Substitutions in a nanobody against an HPt domain-containing protein

The starting design is a 113-residue nanobody (VHH) modelled against a largely helical surface of an HPt domain-containing protein from Eubacteriales. All structures here are generated computationally, and every effect on binding is predicted from them rather than measured.

Target sequence, possibly one domain of the full protein: MVDFHKLRELGFDSENAKERFLGSEEFYFSCMKIYIRANDIAKLTELCRACDWENALECVHTMKGSTGNLALYGLYSHYSAMTDLFRSGEPLKAASLLPEAQEMEEKMRSAAGFYSAPEDV

Starting nanobody: DVQLQASGGGSVQAGGSLRLSCVASQNKYPIYIMGWYRQVPGSQRERVALILTRSPIYAGSVEGRFTISRDNAKNSIYLQMNNLKPEDSAVYYCRAYSRGSYWGQGTQVTVSS

Predicted starting complex, target first:
Amino acid sequence: MVDFHKLRELGFDSENAKERFLGSEEFYFSCMKIYIRANDIAKLTELCRACDWENALECVHTMKGSTGNLALYGLYSHYSAMTDLFRSGEPLKAASLLPEAQEMEEKMRSAAGFYSAPEDV
Amino acid sequence: DVQLQASGGGSVQAGGSLRLSCVASQNKYPIYIMGWYRQVPGSQRERVALILTRSPIYAGSVEGRFTISRDNAKNSIYLQMNNLKPEDSAVYYCRAYSRGSYWGQGTQVTVSS
């Protein structure tokens, strides 16, 4: 069951999402599933731990685009700020935003929930 | 979309204090991150401070002297600038992150020796 209240707390914009996905809620959540399965937040976390700032910038910039396309403007804002910090040569400050981003990503995963039909696992 | 109005700039002698204010309006969506940048002629804008959910980050050159704060009820942020130095002289810009990135008009800060 999708928890739209939690999604709105993350900046989910249902009107913008409808515009982007031609009014198809099902299509929207299939795209969100793809984002979740890519698990980019885990990749970003490991790249930051390794101080691999060049690849961390590429990863977070992709996440900015993905969350913008999903109308998740809380996450989008975070990844936009991290992108700017990496580009301005402040990678440690960019990485310091990561704990809040991780909390928001977990909230998104919880709120999205997988619609459980009986035929699933 | 978002309009940002910055104020509070001015001239002060070294060691003095100033307080900048920035009010956001016309935002249809929450503003998640706000901050202050500054620019001297011939340079790129430099981050001074960002405030997220009350966990600010500062440029090293201002840490301990500047304090950013946010009043969500007034849709505003502030920058308290203490122990000002001539190298703090710049045009200060307010910035907001929402459905995009938005900039306010600059306010001049001039610190004389």
């Amino acid at each position: 069951m999708v928890d739209f209240h939690k999604l709105r707390e993350l900046g989910f914009d249902s009107e913008n999402a409808k515009e982007r996905f031609l009014g198809s809620e099902e299509f929207y959540f299939s795209c969100m599933k793809i984002y979740i399965r890519a698990n980019d937040i885990a990749k970003l976390t490991e790249l930051c731990r390794a101080c691999d700032w060049e690849n961390a910038l590429e990863c977070v910039h992709t996440m900015k685009g993905s969350t913008g396309n999903l109308a998740l403007y809380g996450l989008y804002s975070h990844y936009s700020a991290m992108t700017d910090l990496f580009r301005s040569g402040e990678p440690l400050k960019a990485a310091s935003l990561l704990p809040e981003a991780q909390e928001m990503e977990e909230k998104m995963r919880s709120a999205a929930g997988f619609y459980s039909a009986p035929e699933d696992v | 979309d978002v309009q940002l109005q910055a104020s509070g700039g001015g001239s002060v002698q070294a060691g003095g204090s100033l307080r900048l204010s920035c009010v956001a309006s016309q935002n249809k969506y929450p503003i998640y991150i706000m901050g202050w940048y500054r620019q001297v002629p011939g340079s790129q804008r430099e981050r001074v401070a960002l405030i997220l959910t009350r966990s600010p980050i500062y440029a090293g050159s201002v840490e301990g002297r500047f304090t950013i704060s946010r009043d969500n009820a007034k849709n505003s942020i502030y920058l308290q600038m203490n122990n000002l130095k001539p190298e703090d002289s710049a045009v200060y810009y307010c910035r907001a992150y929402s459905r995009g990135s938005y900039w306010g008009q600059g306010t001049q800060v001039t610190v004389s020796s």

Numbering is sequential along each chain, with no antibody scheme applied. In the binder's CDR1, Y29 hydrogen bonds to target D13, and Y32 lies against target G11, Y73, G74 and S77. In CDR2, L52 meets target L97 and E100, T53 hydrogen bonds to that glutamate, I57 rests on target L85 and K93, and Y58 makes a backbone hydrogen bond to that lysine.

In CDR3, Y97 covers target S77, S80 and A81 and hydrogen bonds to target D84, while S98 makes a backbone hydrogen bond to target S77. Salt bridges join binder R95 to target D84, binder R99 to target D13, and the framework's R47 to target E90. Each variant is built on and compared with the parent sequence, meaning the best design so far.

The variant T53R/Y97V/S98K underperforms the starting design in silico by a wide margin. Binder R53 trades the hydrogen bond to target E100 for contact with target M104, bringing its positive charge near target K107. Binder V97 holds no steady contact, K98 only grazes target S77, and the salt bridge from R95 to target D84 disappears. Charge repulsion and the missing tyrosine are both plausible causes, but this variant cannot separate them.

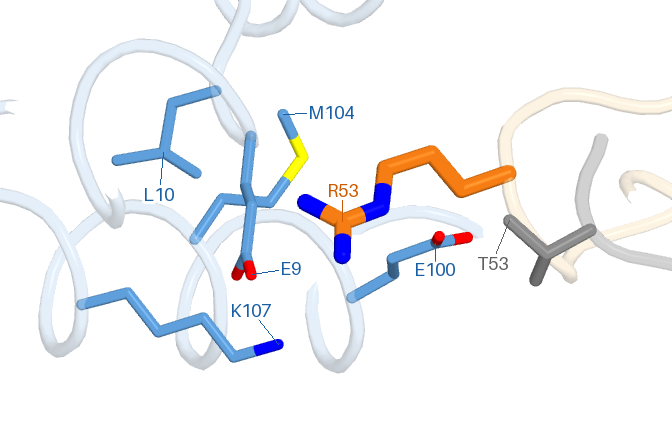
T53R, with the old side chain in gray, the new one in orange, and target residues including E100, M104 and K107 in blue. Throughout, dashed lines are the polar contacts of just the one model drawn; only those that persist from model to model count as bonds in the text.

L52F/Y58H/Y97L also underperforms heavily. The original residues reach target L97, E100, K93 and the stretch from S77 to D84, whereas the variant cannot be placed reliably on the target. No individual substitution can be blamed from this result.

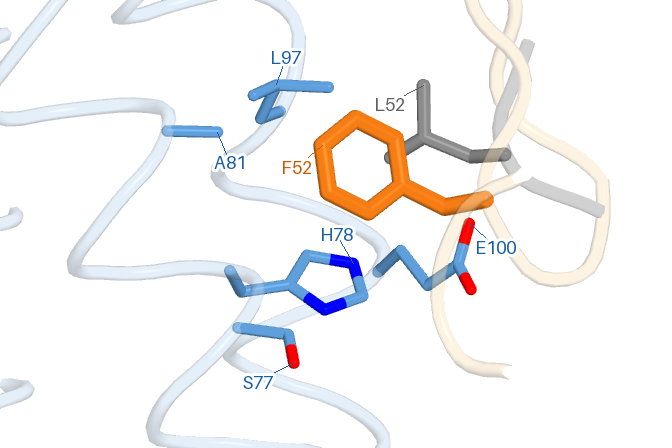
L52F with target S77, H78, A81, L97 and E100.

With Y32L alone, the design strongly underperforms. The tyrosine ring lies over target G11 and G74, and with leucine no dependable binding arrangement emerges. Glycines leave the backbone exposed, and such a surface may suit a flat ring better than a branched aliphatic group.

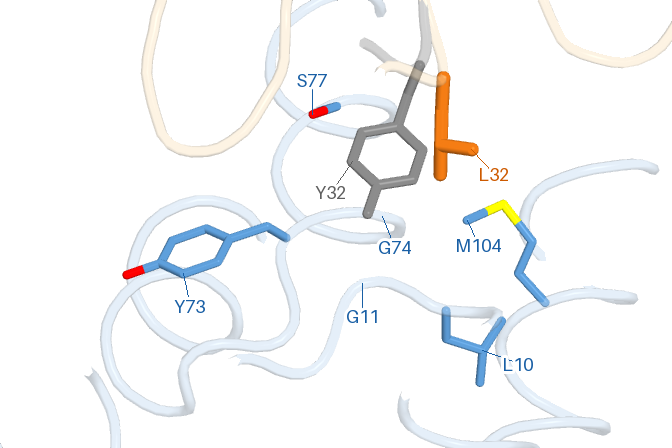
Y32L with target L10, G11, Y73, G74, S77 and M104.

Y58P underperforms severely in silico. Binder Y58 engages target K93 through a backbone hydrogen bond, and the proline variant has no well-defined placement. Proline lacks an amide hydrogen and restricts the main chain, so it may disturb the geometry of this end of CDR2.

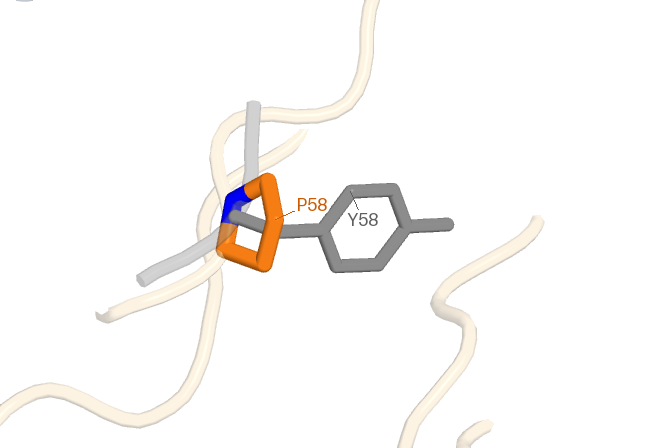
Y58P, with no target residue near enough to be drawn.

I57L performs on a par with the parent sequence and is not kept. The side chain moves from target L85 and K93 to target L97, and binder Y58 loses its bond to target K93. Meanwhile, binder K28 gains a salt bridge to target E15 and binder I33 reaches target S77, so gains and losses may roughly cancel.

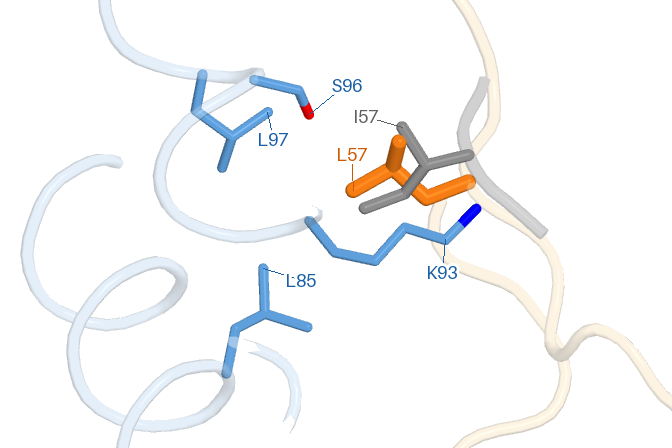
I57L beside target L85, K93, S96 and L97.

Y32F outperforms the starting design in silico. The ring stays on target G11 and G74 but exchanges target Y73 and S77 for the hydrophobic L10 and M104. Binder I33 also gains contact with target H78, and binder Y97 adds a backbone hydrogen bond to target S77. Together with the leucine result, this suggests that the site favors an aromatic ring, which settles among nonpolar neighbors more easily without a hydroxyl. Y32F enters the parent sequence.

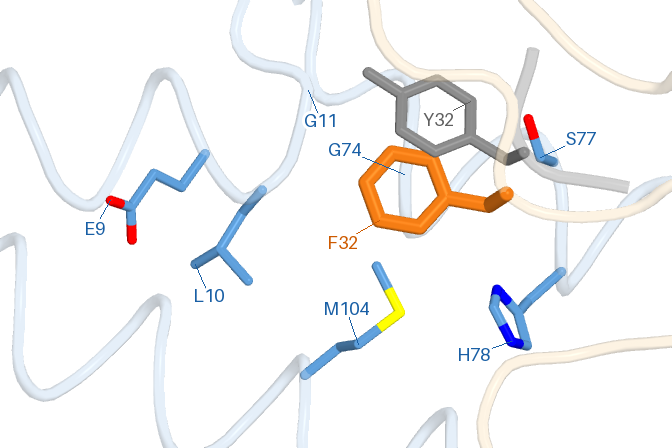
Y32F among target residues including L10, G11, G74 and M104.

Against this new parent sequence, R95G underperforms by a large margin. Glycine removes the side chain that pairs with target D84, and the complex is no longer predicted with confidence. Loss of the charge pair is a likely cause, though a more flexible CDR3 base could contribute.

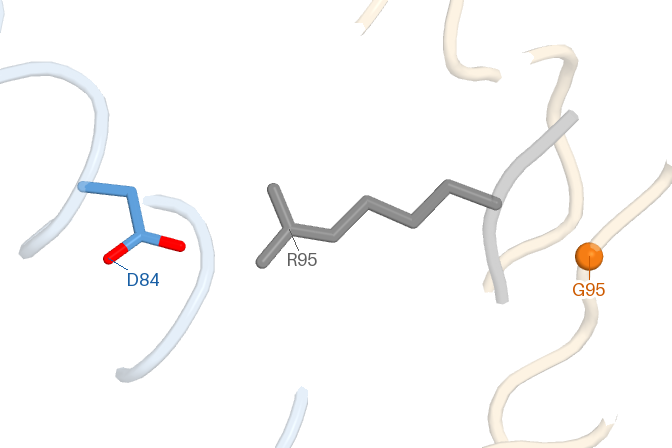
R95G with target D84.

L50V greatly underperforms as well. Binder L50 only brushes target L85, yet the valine variant finds no reliable orientation. So slight a contact does not explain the result; the leucine may instead support the nanobody's own structure.

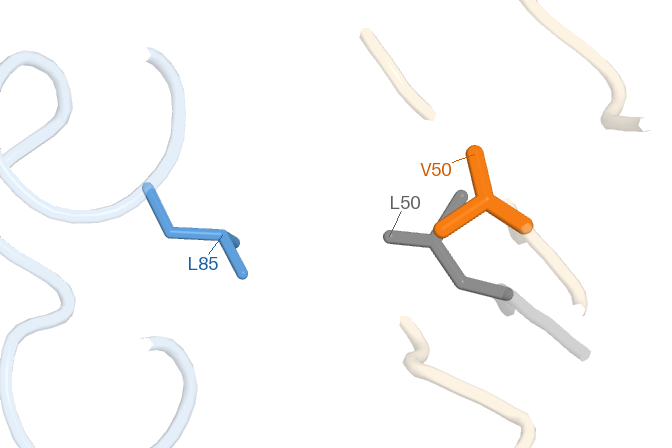
L50V with target L85.

The Y97D variant underperforms sharply in silico. Where tyrosine spans target S77, S80 and A81 and bonds to D84, aspartate makes only glancing contact with S77. The salt bridge between binder R95 and target D84 is lost too. A short acidic side chain probably covers too little of the helix, and its charge is poorly suited to the neighborhood of target D84.

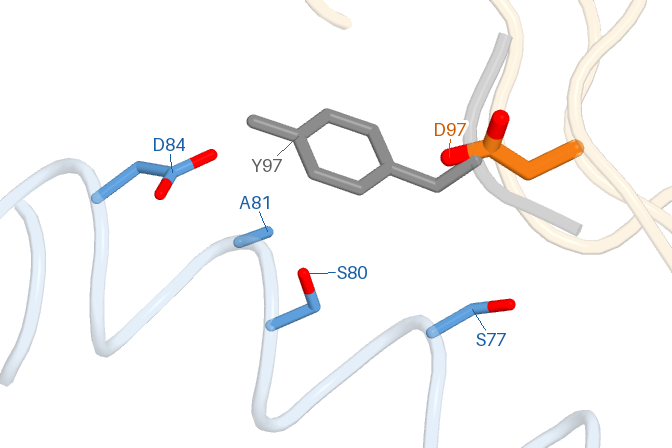
Y97D facing target S77, S80, A81 and D84.

R54K outperforms the parent sequence and is carried forward with Y32F. The arginine lies against target E100, makes a backbone hydrogen bond to it and forms a salt bridge with target E103. In this model the lysine only skims E100, and binder L52 loses contact with target H78. The positive charge is retained, but the contacts do not account for the improvement.

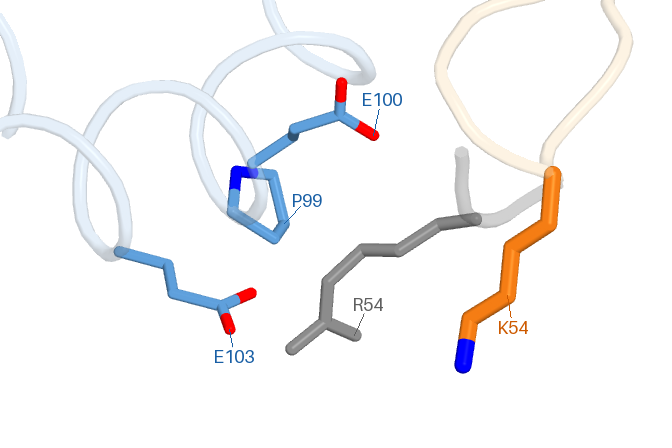
R54K near target P99, E100 and E103.

On the Y32F/R54K background, I33V underperforms by a wide margin. The shorter side chain shifts from target H78 to S77. Binder F32 also leaves target H78, binder Y29 loses its hydrogen bond to target D13, and binder L52 parts from target E100. Removing one methyl group appears to reseat the loops, and new contacts, including a hydrogen bond from binder R47 to target S88, do not compensate in this background.

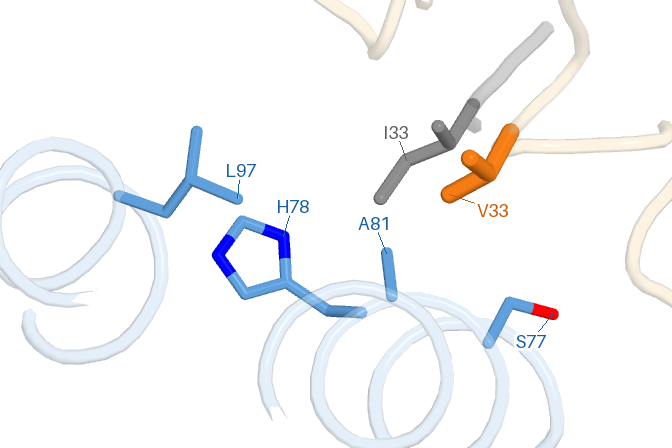
I33V with target S77, H78, A81 and L97.

Y97V, now tested alone, heavily underperforms in silico. The tyrosine's packing and hydrogen bonds along target S77 to D84 give way to a complex too uncertain to interpret. Since neutral valine fares poorly just as aspartate does, the problem seems to go beyond charge to the loss of the ring's reach and its hydroxyl.

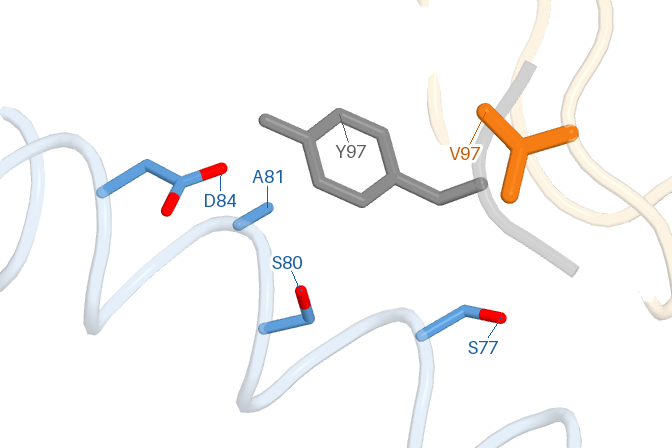
Y97V facing target S77, S80, A81 and D84.

Y29N underperforms the parent sequence, though less drastically. Tyrosine both rests on target D13 and hydrogen bonds to it, while asparagine hardly reaches it here. Contact with target H78 also passes from binder F32 to binder L52. The looser hold on target D13 is a plausible reason for the decline.

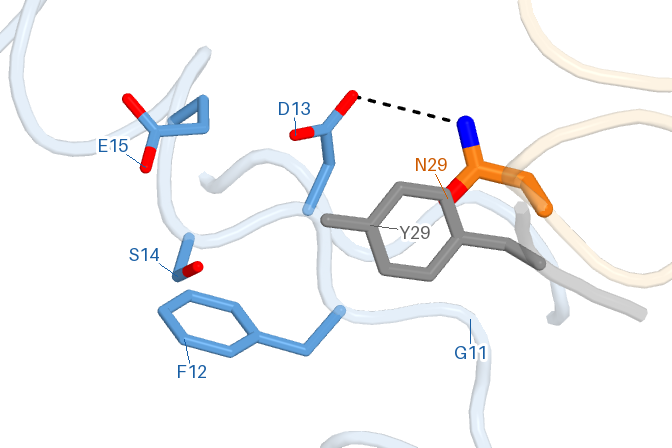
Y29N alongside the target segment from G11 to E15, including D13.

With L52I, the design underperforms substantially. Isoleucine keeps target L97 but loses E100, and binder T53 gives up its backbone hydrogen bond to that glutamate. Binder F32 separates from target H78 and M104, and binder R47 ends up near the like charge of target K93. Branching next to the backbone may fit poorly here and displace the surrounding interface.

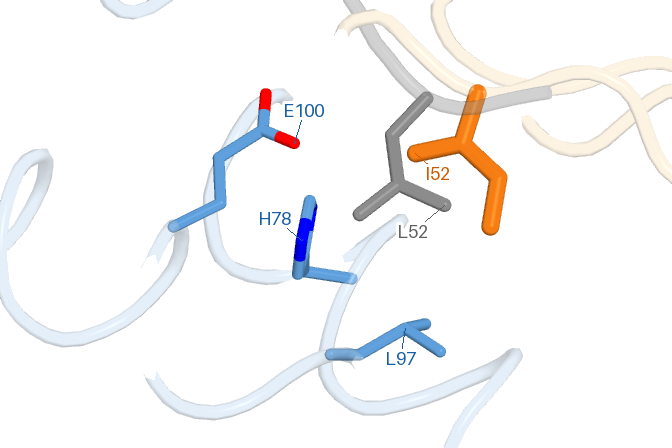
L52I with target H78, L97 and E100.

Y29N/I33V/P56I outperforms the parent sequence in silico, and all three substitutions are kept. Binder N29 now makes the hydrogen bond to target D13, V33 sits on target S77 instead of H78, and binder position 56 has no stable target contact as either proline or isoleucine. Binder R47, L52 and K54 gain contacts with target S88, H78 and E100, respectively, while F32 loses target H78 and M104 and L52 loses target E100.

Y29N and I33V each underperform alone in the same background, so their effects depend on context. Replacing the proline might let CDR2 adjust to the altered CDR1, but P56I is not tested alone, and the gain belongs to the combination.

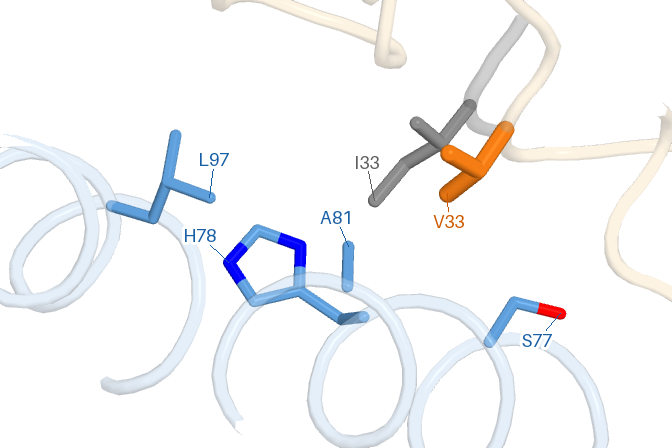
I33V within Y29N/I33V/P56I, with target S77, H78, A81 and L97.

R95K comes out level with the updated parent sequence and is not adopted. Lysine preserves the salt bridge to target D84, with some packing changes elsewhere, such as binder I57 leaving target L85. Set beside the glycine result, this suggests that a long, positively charged side chain matters more than arginine specifically.

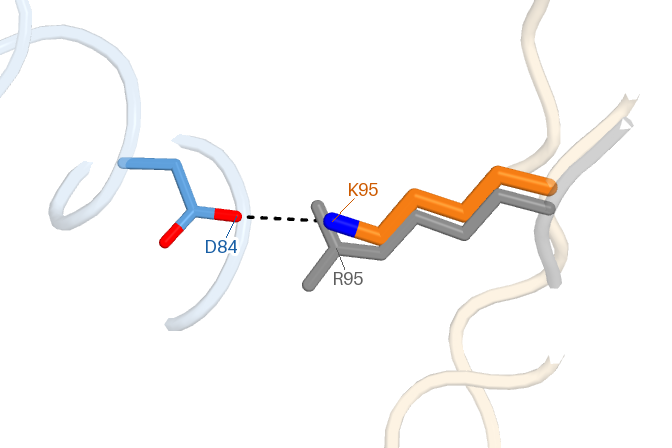
R95K with target D84.

Y58K makes no appreciable difference in silico, so tyrosine stays. The backbone hydrogen bond to target K93 survives despite a very different side chain. This fits a position that works through its main chain, tolerating lysine but not proline.

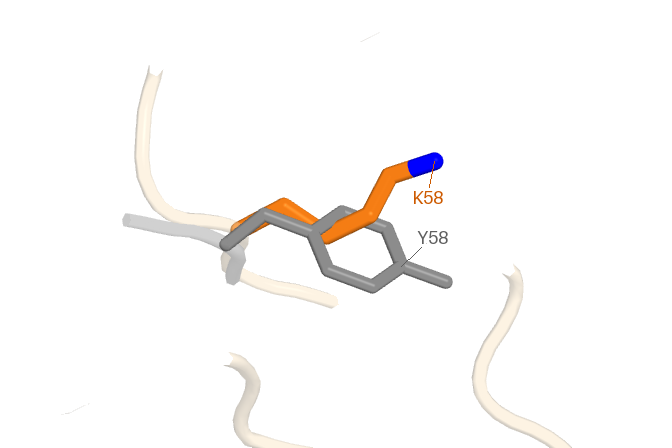
Y58K, with no target residue within drawing distance.

L52M roughly matches the parent sequence, which again stays unchanged. Methionine touches target H78 and L97 just as leucine does. Neither branches at the beta carbon, which may be why both fit where isoleucine does not, although isoleucine is tested in an earlier background.

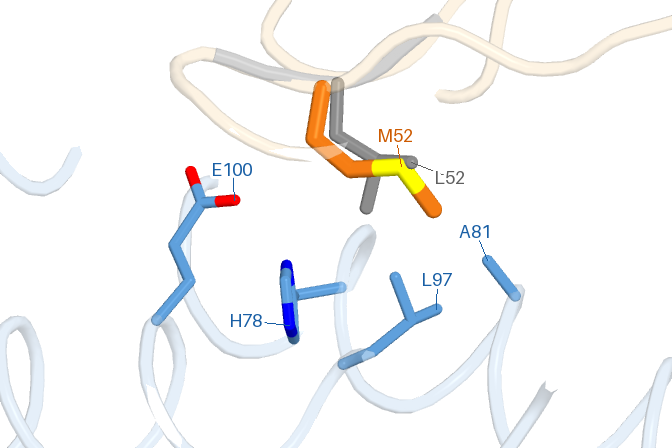
L52M with target H78, A81, L97 and E100.

The best design overall is Y29N/Y32F/I33V/R54K/P56I. It far outperforms the starting design in silico, and its interface is predicted with confidence.

Final nanobody: DVQLQASGGGSVQAGGSLRLSCVASQNKNPIFVMGWYRQVPGSQRERVALILTKSIIYAGSVEGRFTISRDNAKNSIYLQMNNLKPEDSAVYYCRAYSRGSYWGQGTQVTVSS

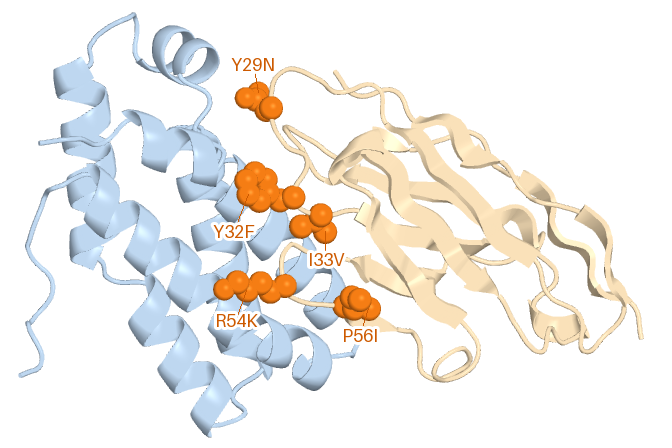
The whole final complex, with the target in pale blue, the binder in pale orange and the side chains that differ from the start as orange spheres.

The predictions favor a binder anchored by two aromatic residues and a charge pair. Binder position 32 does best with phenylalanine over target L10, G11 and G74. Binder position 97 favors tyrosine, which covers target S77, S80 and A81 and hydrogen bonds to D84. That aspartate also calls for arginine or lysine at binder position 95.

Around these anchors, the models favor leucine or methionine at binder position 52 against target H78 and L97, isoleucine or leucine at 57, leucine at 50, and lysine over arginine at 54. The best design also keeps a hydrogen bond from binder position 29 to target D13, backbone hydrogen bonds between CDR2 and target K93 and E100, and the salt bridge from binder R47 to target E90.

The predictions argue against leucine at binder position 32, small or acidic residues at 97, glycine at 95, proline at 58, and the beta-branched replacements tried at 50 and 52. Binder N29 and V33 are favored only as a set with I56, and neither is favored alone.